Researcher: The target is a bacterial acetyltransferase, possibly just one domain of it, and the site combines helical surface with the loop ending the chain.

The target sequence is: MKKYLLFALPFFVVGCSEEVKSVDWWGQHLTEAKQKQAECEKSGSDSQNCKNVKQALFIQSQKDAPVPTFD

The starting binder, a 90-residue miniprotein, is: SEEEEARRRMLINFQRLLDVIQMELIANGFSEKDVMKALKLAYKKMKNEGMSVQEVLDFLEEKAKSGEISEDMFNLFKEAVEKYKLLWQQ

Computed backbone of the complex, before any changes:
Amino acid sequence: MKKYLLFALPFFVVGCSEEVKSVDWWGQHLTEAKQKQAECEKSGSDSQNCKNVKQALFIQSQKDAPVPTFD
Amino acid sequence: SEEEEARRRMLINFQRLLDVIQMELIANGFSEKDVMKALKLAYKKMKNEGMSVQEVLDFLEEKAKSGEISEDMFNLFKEAVEKYKLLWQQ
């Protein structure tokens, strides 16, 4: 009867990783932002971090876009 | 000069902001004609008169109150300016 080990391991691996980081934080940490966005897309999550990282990456892409004209 | 470069950078950032605002207003069902009227007014105020972002918002608010542009559209415009502040703030 050697099953008493299994419940302890998931608790140590799954720590509380839901600290919300700001849009600005994700924009200053683009490597991490790209990894997080890939995780959000795979999981389908709508967490606050997933919303924030999506916005940060969108804003970054707009800084590289051609400048539009309005007359 | 440094002042001229800062003004040019702000206008460029504002043009990029206006492009994002166009996308959001169209997605919210406003006609392209009405959206472009507001965006052109906003652009000309900053480019030709040197208005800050807040001064442009105040100007558009008065146009909304007078009925020249939709109040609902102005409210979304204003919300988008704040939502995308990292695009135009230093």
């Amino acid at each position: 009867m050697k099953k008493y080990l299994l419940f302890a391991l998931p608790f140590f691996v799954v720590g509380c990783s839901e600290e919300v980081k700001s849009v600005d934080w994700w924009g200053q940490h683009l490597t991490e932002a790209k990894q997080k966005q890939a995780e959000c897309e795979k999981s389908g999550s709508d967490s606050q971090n997933c919303k924030n990282v999506k916005q940060a990456l969108f804003i970054q892409s707009q800084k590289d876009a051609p400048v539009p004209t309005f007359d | 000069s440094e002042e001229e470069e800062a003004r040019r950078r702000m206008l460029i950032n504002f043009q990029r902001l206006l492009d994002v605002i166009q996308m959001e207003l169209i997605a919210n069902g406003f006609s392209e004609k009405d959206v472009m009227k507001a965006l052109k007014l906003a652009y000309k105020k900053m480019k030709n008169e040197g208005m800050s972002v807040q001064e442009v918002l105040d100007f558009l608010e008065e146009k909304a109150k007078s009925g020249e542009i939709s109040e609902d559209m102005f409210n979304l415009f204003k919300e988008a300016v704040e939502k995308y502040k990292l695009l135009w703030q230093q």

How do they meet?

Modeller: All structures and binding outcomes here are computed, not measured. Binder helices 1 and 2 surround target F70, in the loop running from V67 to D71. Helices 1 and 4 cover the target's helical surface around F58, I59, Q62 and K63, and helix 4 also reaches target V23, D24 and Q55.

Researcher: Each round alters the best design so far. What does V20→S/K40→R do to the starting binder?

Modeller: It comes out far behind in the prediction. Originally V20 rests against target F58 and Q62, and K40 against target D71. The variant cannot be placed reliably, and this round alone cannot separate the two substitutions. Neither is kept.

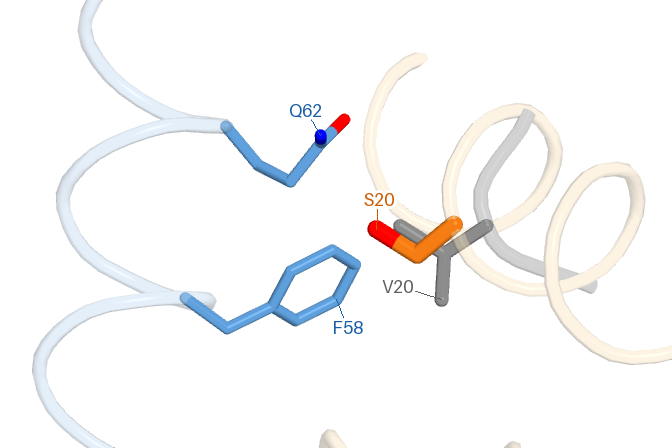
V20→S near target F58 and Q62, with the old side chain gray, the new one orange and target residues blue. Dashes in these pictures mark polar contacts in a single prediction; the text counts only contacts that most of the models share.

Researcher: And Y43→L, in helix 2?

Modeller: It is predicted to diminish binding greatly, so tyrosine stays. Y43 lies against target F70, and with leucine no dependable arrangement emerges. Leucine is hydrophobic, but may lack the reach and flat face that suit a phenyl ring.

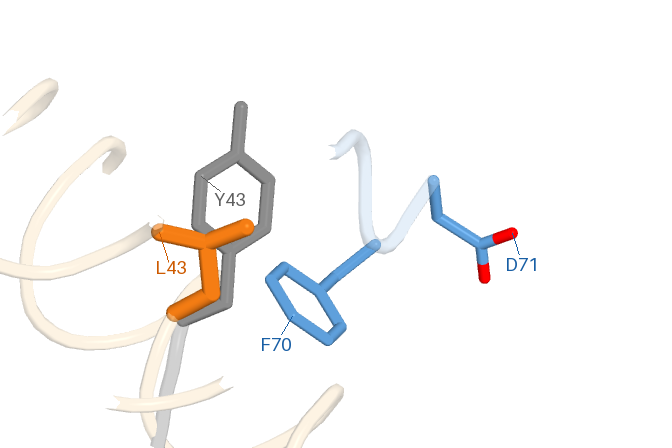
Y43→L overlaid on the earlier pose, with target F70 and D71.

Researcher: What about Q15→I/L18→W, in helix 1?

Modeller: The pair is expected to hurt badly and is dropped. Q15 touches target V67, P68 and F70 and hydrogen-bonds to the P68 backbone, while L18 meets F70. The variant's placement is uncertain. Isoleucine cannot make that side-chain bond and tryptophan may crowd the loop, so either could be responsible.

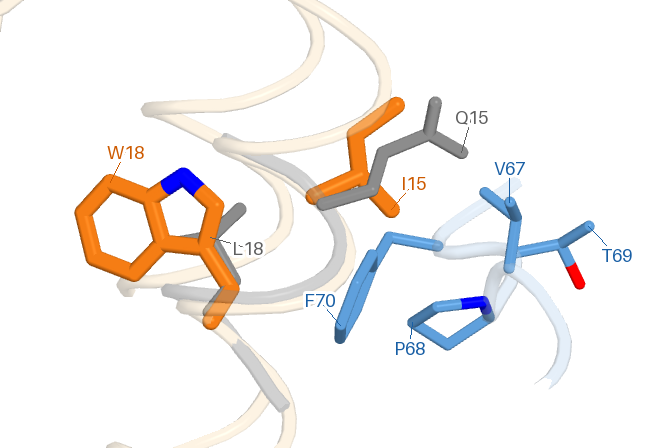
Q15→I/L18→W overlaid on the earlier pose, with target V67, P68, T69 and F70.

Researcher: How does L86→K fare, in helix 4?

Modeller: It is much less likely to bind, by the model. L86 sits against target V23 and D24, whereas the lysine variant finds no clear fit. Although lysine could complement D24's charge, leucine's nonpolar contact seems to matter more, and it stays.

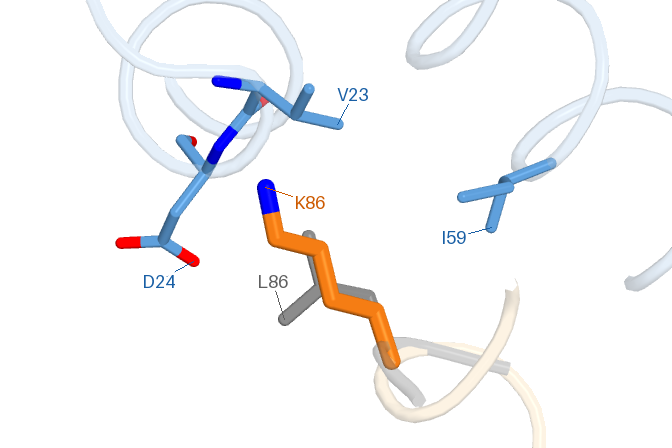
L86→K overlaid on the earlier pose, with target V23, D24 and I59.

Researcher: And D19→Q, in helix 1?

Modeller: That is predicted to be neutral and is not adopted. Both side chains lean on target P68, suggesting that this contact needs no negative charge.

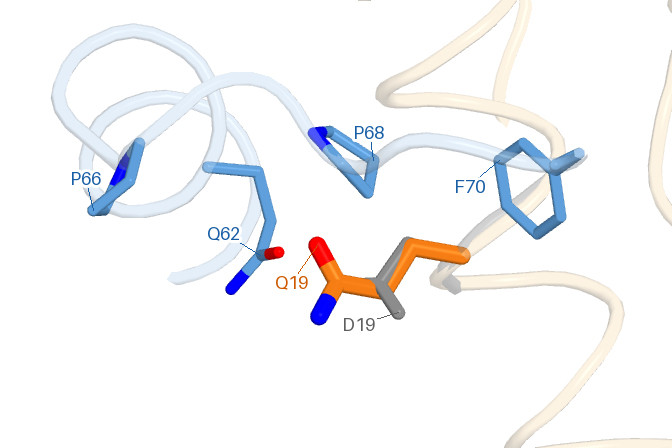
D19→Q with target Q62, P66, P68 and F70.

Researcher: What happens with Y43→R?

Modeller: It is predicted to be strongly deleterious and is discarded. Tyrosine's contact with target F70 gives way to an uncertain complex. Neither leucine nor a long, charged side chain replaces it, which points to a preference for the aromatic ring.

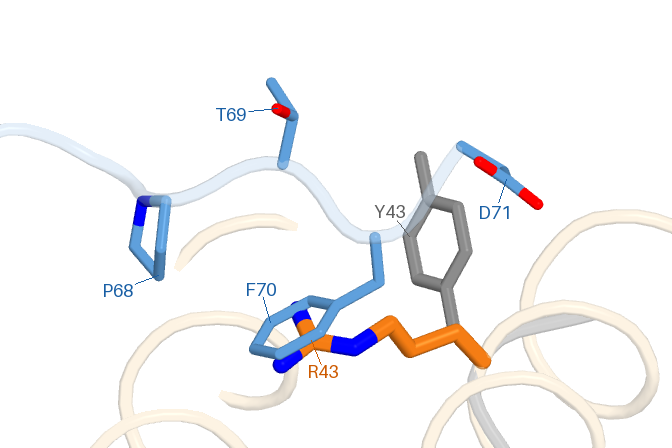
Y43→R overlaid on the earlier pose, with target P68, T69, F70 and D71.

Researcher: And K40→R alone, in helix 2?

Modeller: It comes out level in the prediction, so lysine remains. Arginine keeps the contact with target D71 and adds a hydrogen bond to its backbone, without evident benefit. This implicates V20→S in the first round's loss.

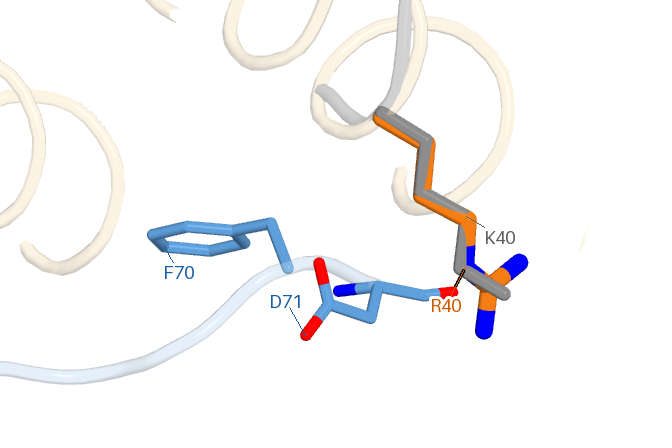
K40→R with target F70 and D71.

Researcher: What does V20→N do, in helix 1?

Modeller: It is expected to hurt severely, and valine is retained. V20 nestles against target F58 and Q62, but the asparagine variant has no trustworthy placement. Like serine, it probably puts too polar a group beside the phenyl ring.

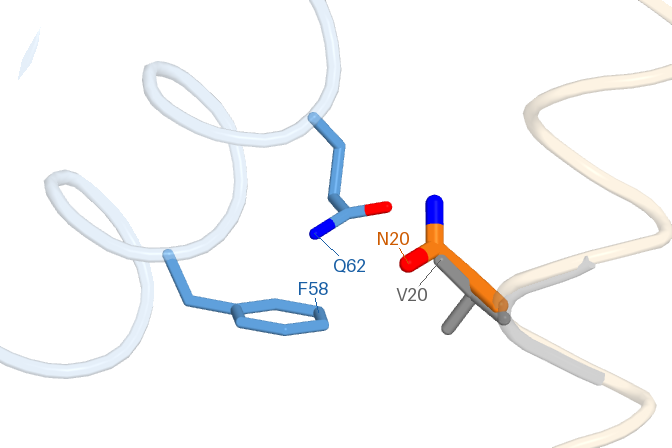
V20→N overlaid on the earlier pose, with target F58 and Q62.

Researcher: How about L39→M/K47→Q, in helix 2?

Modeller: The pair falls far behind in the prediction and is set aside. L39 presses on target F70 and K47 only grazes target D71; the variant's contacts are unresolved. A changed fit around F70 or the lost positive charge could each contribute.

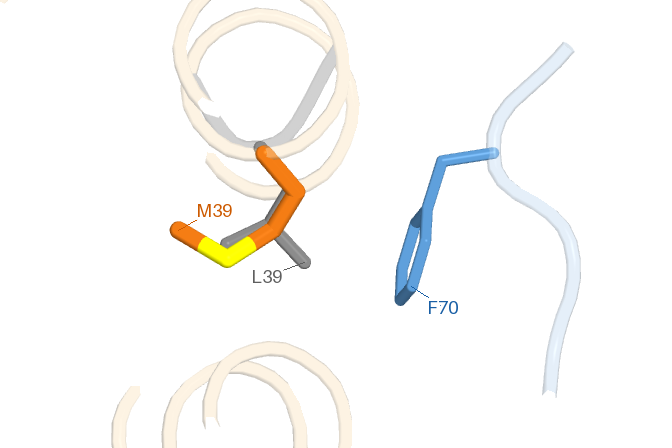
L39→M overlaid on the earlier pose, with target F70.

Researcher: And K83→Y, in helix 4?

Modeller: The model makes binding much less likely, so lysine stays. K83 hydrogen-bonds through its backbone to target Q55, and the variant cannot be positioned with confidence. Tyrosine has the same backbone, so that contact does not explain the result.

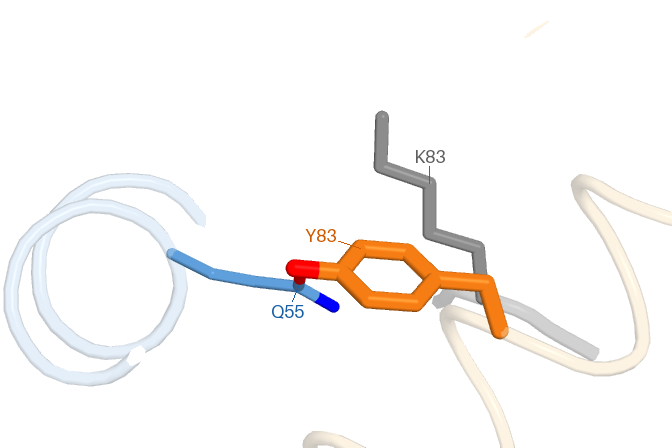
K83→Y overlaid on the earlier pose, with target Q55.

Researcher: What comes of D19→V/Y43→I?

Modeller: Together they are predicted to diminish binding sharply, and neither is kept. D19 meets target P68 and Y43 meets target F70, while the variant lacks a reliable fit. Losing the ring could be enough, given the earlier rounds, so valine's own effect is unknown.

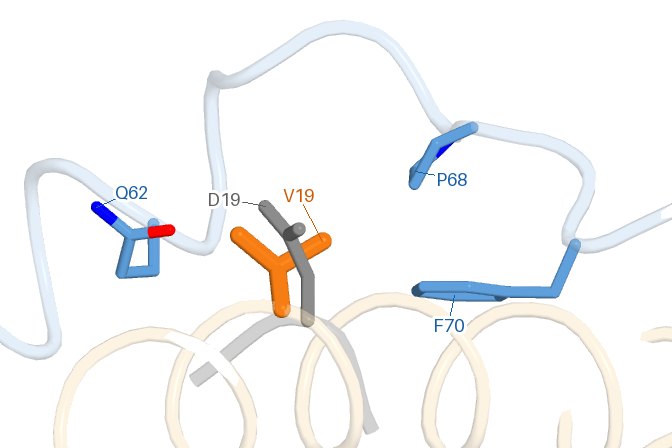
D19→V with target Q62, P68 and F70.

Researcher: And E61→R, in helix 3?

Modeller: It is predicted to boost binding and gives the new best design so far. Neither side chain touches the target consistently, so contacts do not explain the gain. The charge reversal might act through the binder's own structure or longer-range electrostatics.

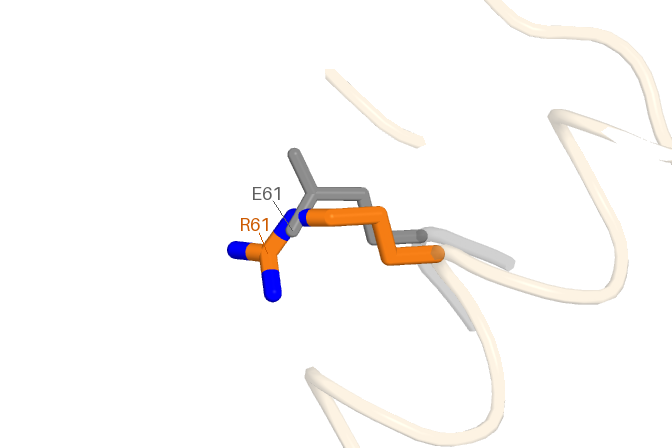
E61→R, with no target residue close enough to draw.

Researcher: With R61 in place, what about K83→H/L87→Y, in helix 4?

Modeller: That is expected to hurt greatly and is not carried forward. K83's backbone bonds to target Q55, and L87 lies against target I59, Q62 and K63. The variant's placement is doubtful. Rings may fit poorly along this stretch, but neither substitution is isolated.

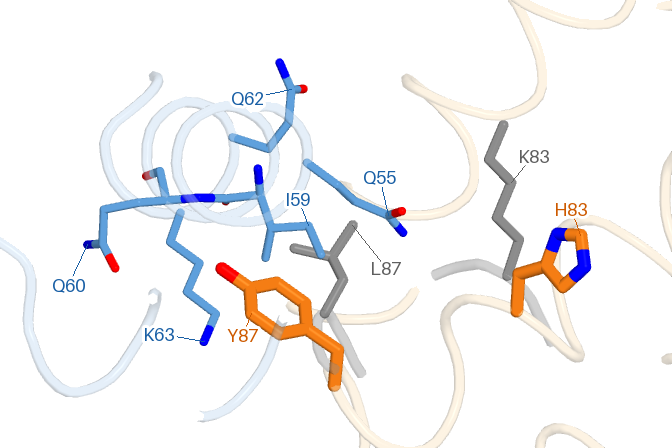
K83→H/L87→Y overlaid on the earlier pose, with target Q55, I59, Q62 and K63.

Researcher: How does Q22→R fare, in helix 1?

Modeller: It comes out ahead in the prediction and is kept alongside R61. Q22 just brushes target F70, and arginine has no lasting target contact, so the contacts leave this gain unexplained too.

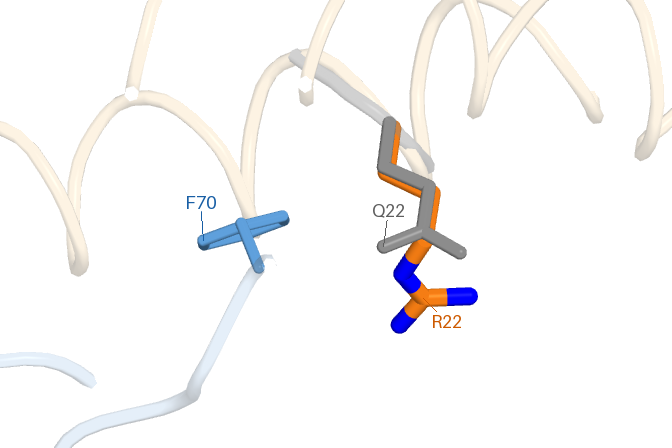
Q22→R with target F70.

Researcher: And D19→N/V81→T, in helices 1 and 4?

Modeller: The pair is predicted to be beneficial, and both join the best design so far. N19 keeps aspartate's contact with target P68 and adds a hydrogen bond to target Q62. Binder position 81 has no stable target contact before or after. Asparagine's amide can donate as well as accept hydrogen bonds, a plausible advantage, but the credit cannot be divided.

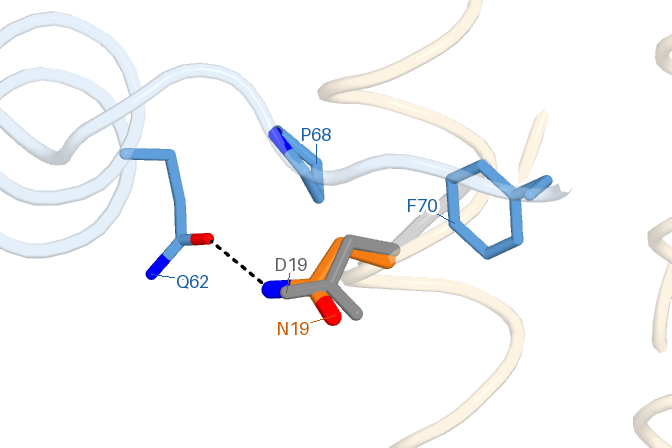
D19→N with target Q62, P68 and F70.

Researcher: What does V20→R do on that background?

Modeller: It is far less likely to bind, by the model, and is rejected. Valine's fit against target F58 and Q62 gives way to no clear arrangement. With serine and asparagine, this suggests that the position needs a compact, nonpolar side chain.

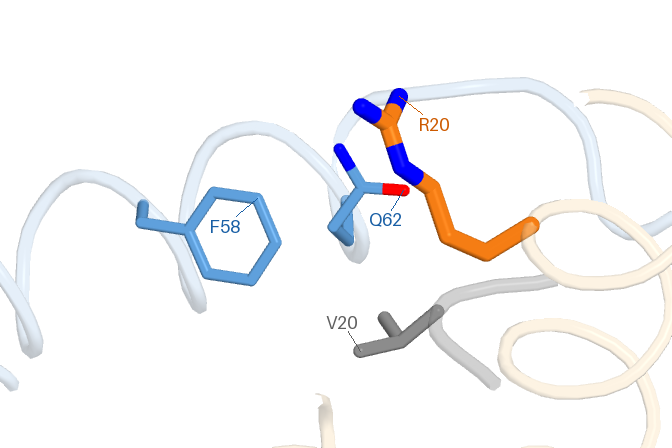
V20→R overlaid on the earlier pose, with target F58 and Q62.

Researcher: And Y84→Q, in helix 4?

Modeller: It is predicted to be highly deleterious, so tyrosine remains. Y84 covers target F58 and I59. Glutamine instead hydrogen-bonds to target Q55, while the bonds from binder N19 to target Q62 and from binder K83's backbone to Q55 disappear. A polar contact apparently cannot replace the ring's hydrophobic cover.

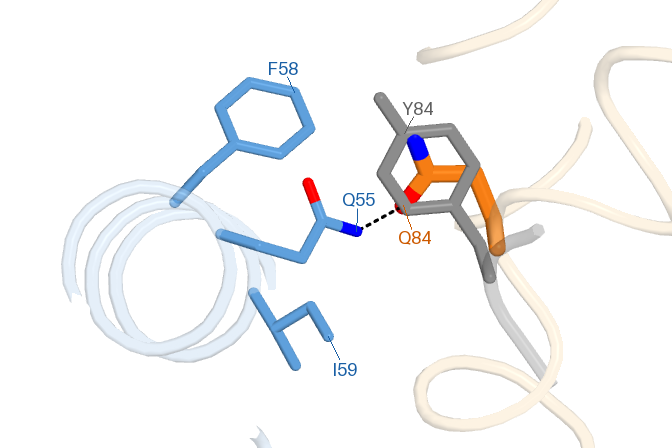
Y84→Q with target Q55, F58 and I59.

Researcher: What about L86→D?

Modeller: It comes out behind in the prediction and is dropped. Leucine contacts target V23 and D24. Aspartate still reaches V23 but brings its negative charge close to D24, probably causing repulsion. Since lysine also loses here, a nonpolar side chain seems preferable to either charge.

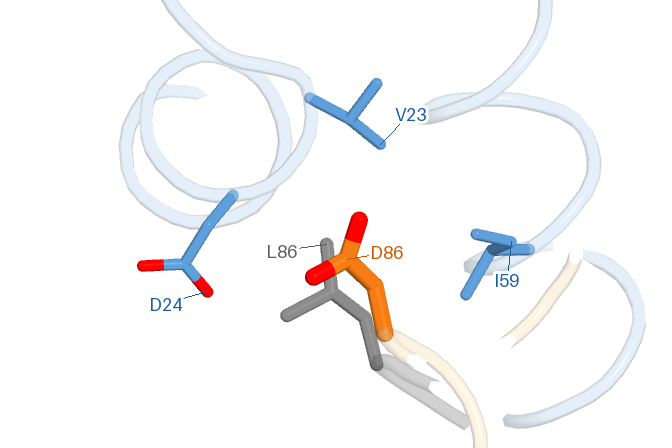
L86→D with target V23, D24 and I59.

Researcher: And I12→F, in helix 1?

Modeller: It is expected to hurt substantially, so isoleucine stays. Both residues touch target V67. Binder K83 gains contact with target Q55, but binder Q15 no longer lies snugly against target P68, and binder N19 loses its bond to target Q62. The larger ring may shift the neighbouring interface.

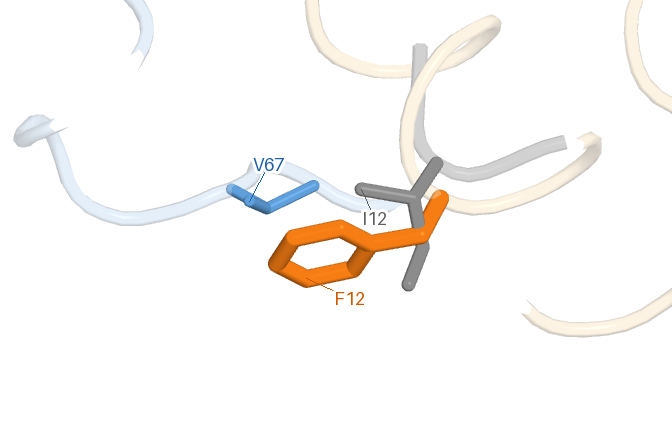
I12→F with target V67.

Researcher: Which design is best overall?

Modeller: The one carrying D19→N/Q22→R/E61→R/V81→T. It comes out far ahead of the start in the prediction, with a confidently modelled interface.

Its sequence is: SEEEEARRRMLINFQRLLNVIRMELIANGFSEKDVMKALKLAYKKMKNEGMSVQEVLDFLREKAKSGEISEDMFNLFKEATEKYKLLWQQ

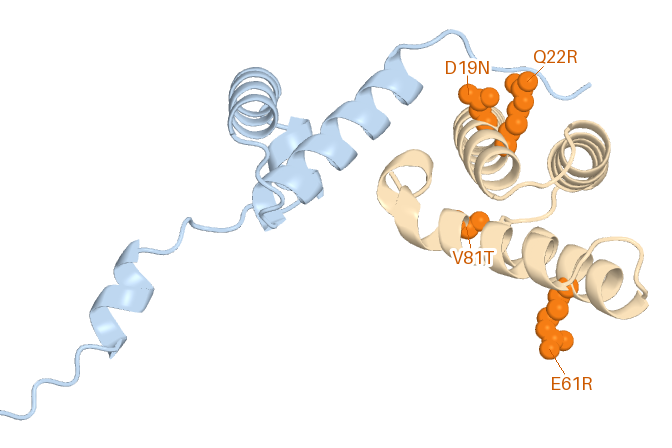
The final complex, with the target pale blue, the binder pale orange and side chains that differ from the start as orange spheres.

Researcher: What does this target want from a binder?

Modeller: At the target's loop, the predictions favor enclosing F70 with binder L18, M36, L39 and an aromatic Y43. Binder Q15 supplies an amide for the target P68 backbone, a moderately sized I12 meets target V67, and binder K40 and K47 meet target D71, K47 through a salt bridge.

At the target's helices, they favor compact, nonpolar V20 and aromatic Y84 against target F58, which binder M23 also touches, and nonpolar L86 against target V23 and D24. Binder R16 and L87 engage target K63, and K83's backbone bonds to target Q55. They also favor N19, bonded to target Q62, though only tried together with T81, and arginines at binder positions 22 and 61, for reasons the contacts do not reveal.

The predictions argue against polar or charged residues at binder position 20, either charge at 86, removing the ring at 43 or 84, and introducing one at 12 or 83. An added hydrogen bond does not by itself improve predicted binding, especially when it costs hydrophobic contact.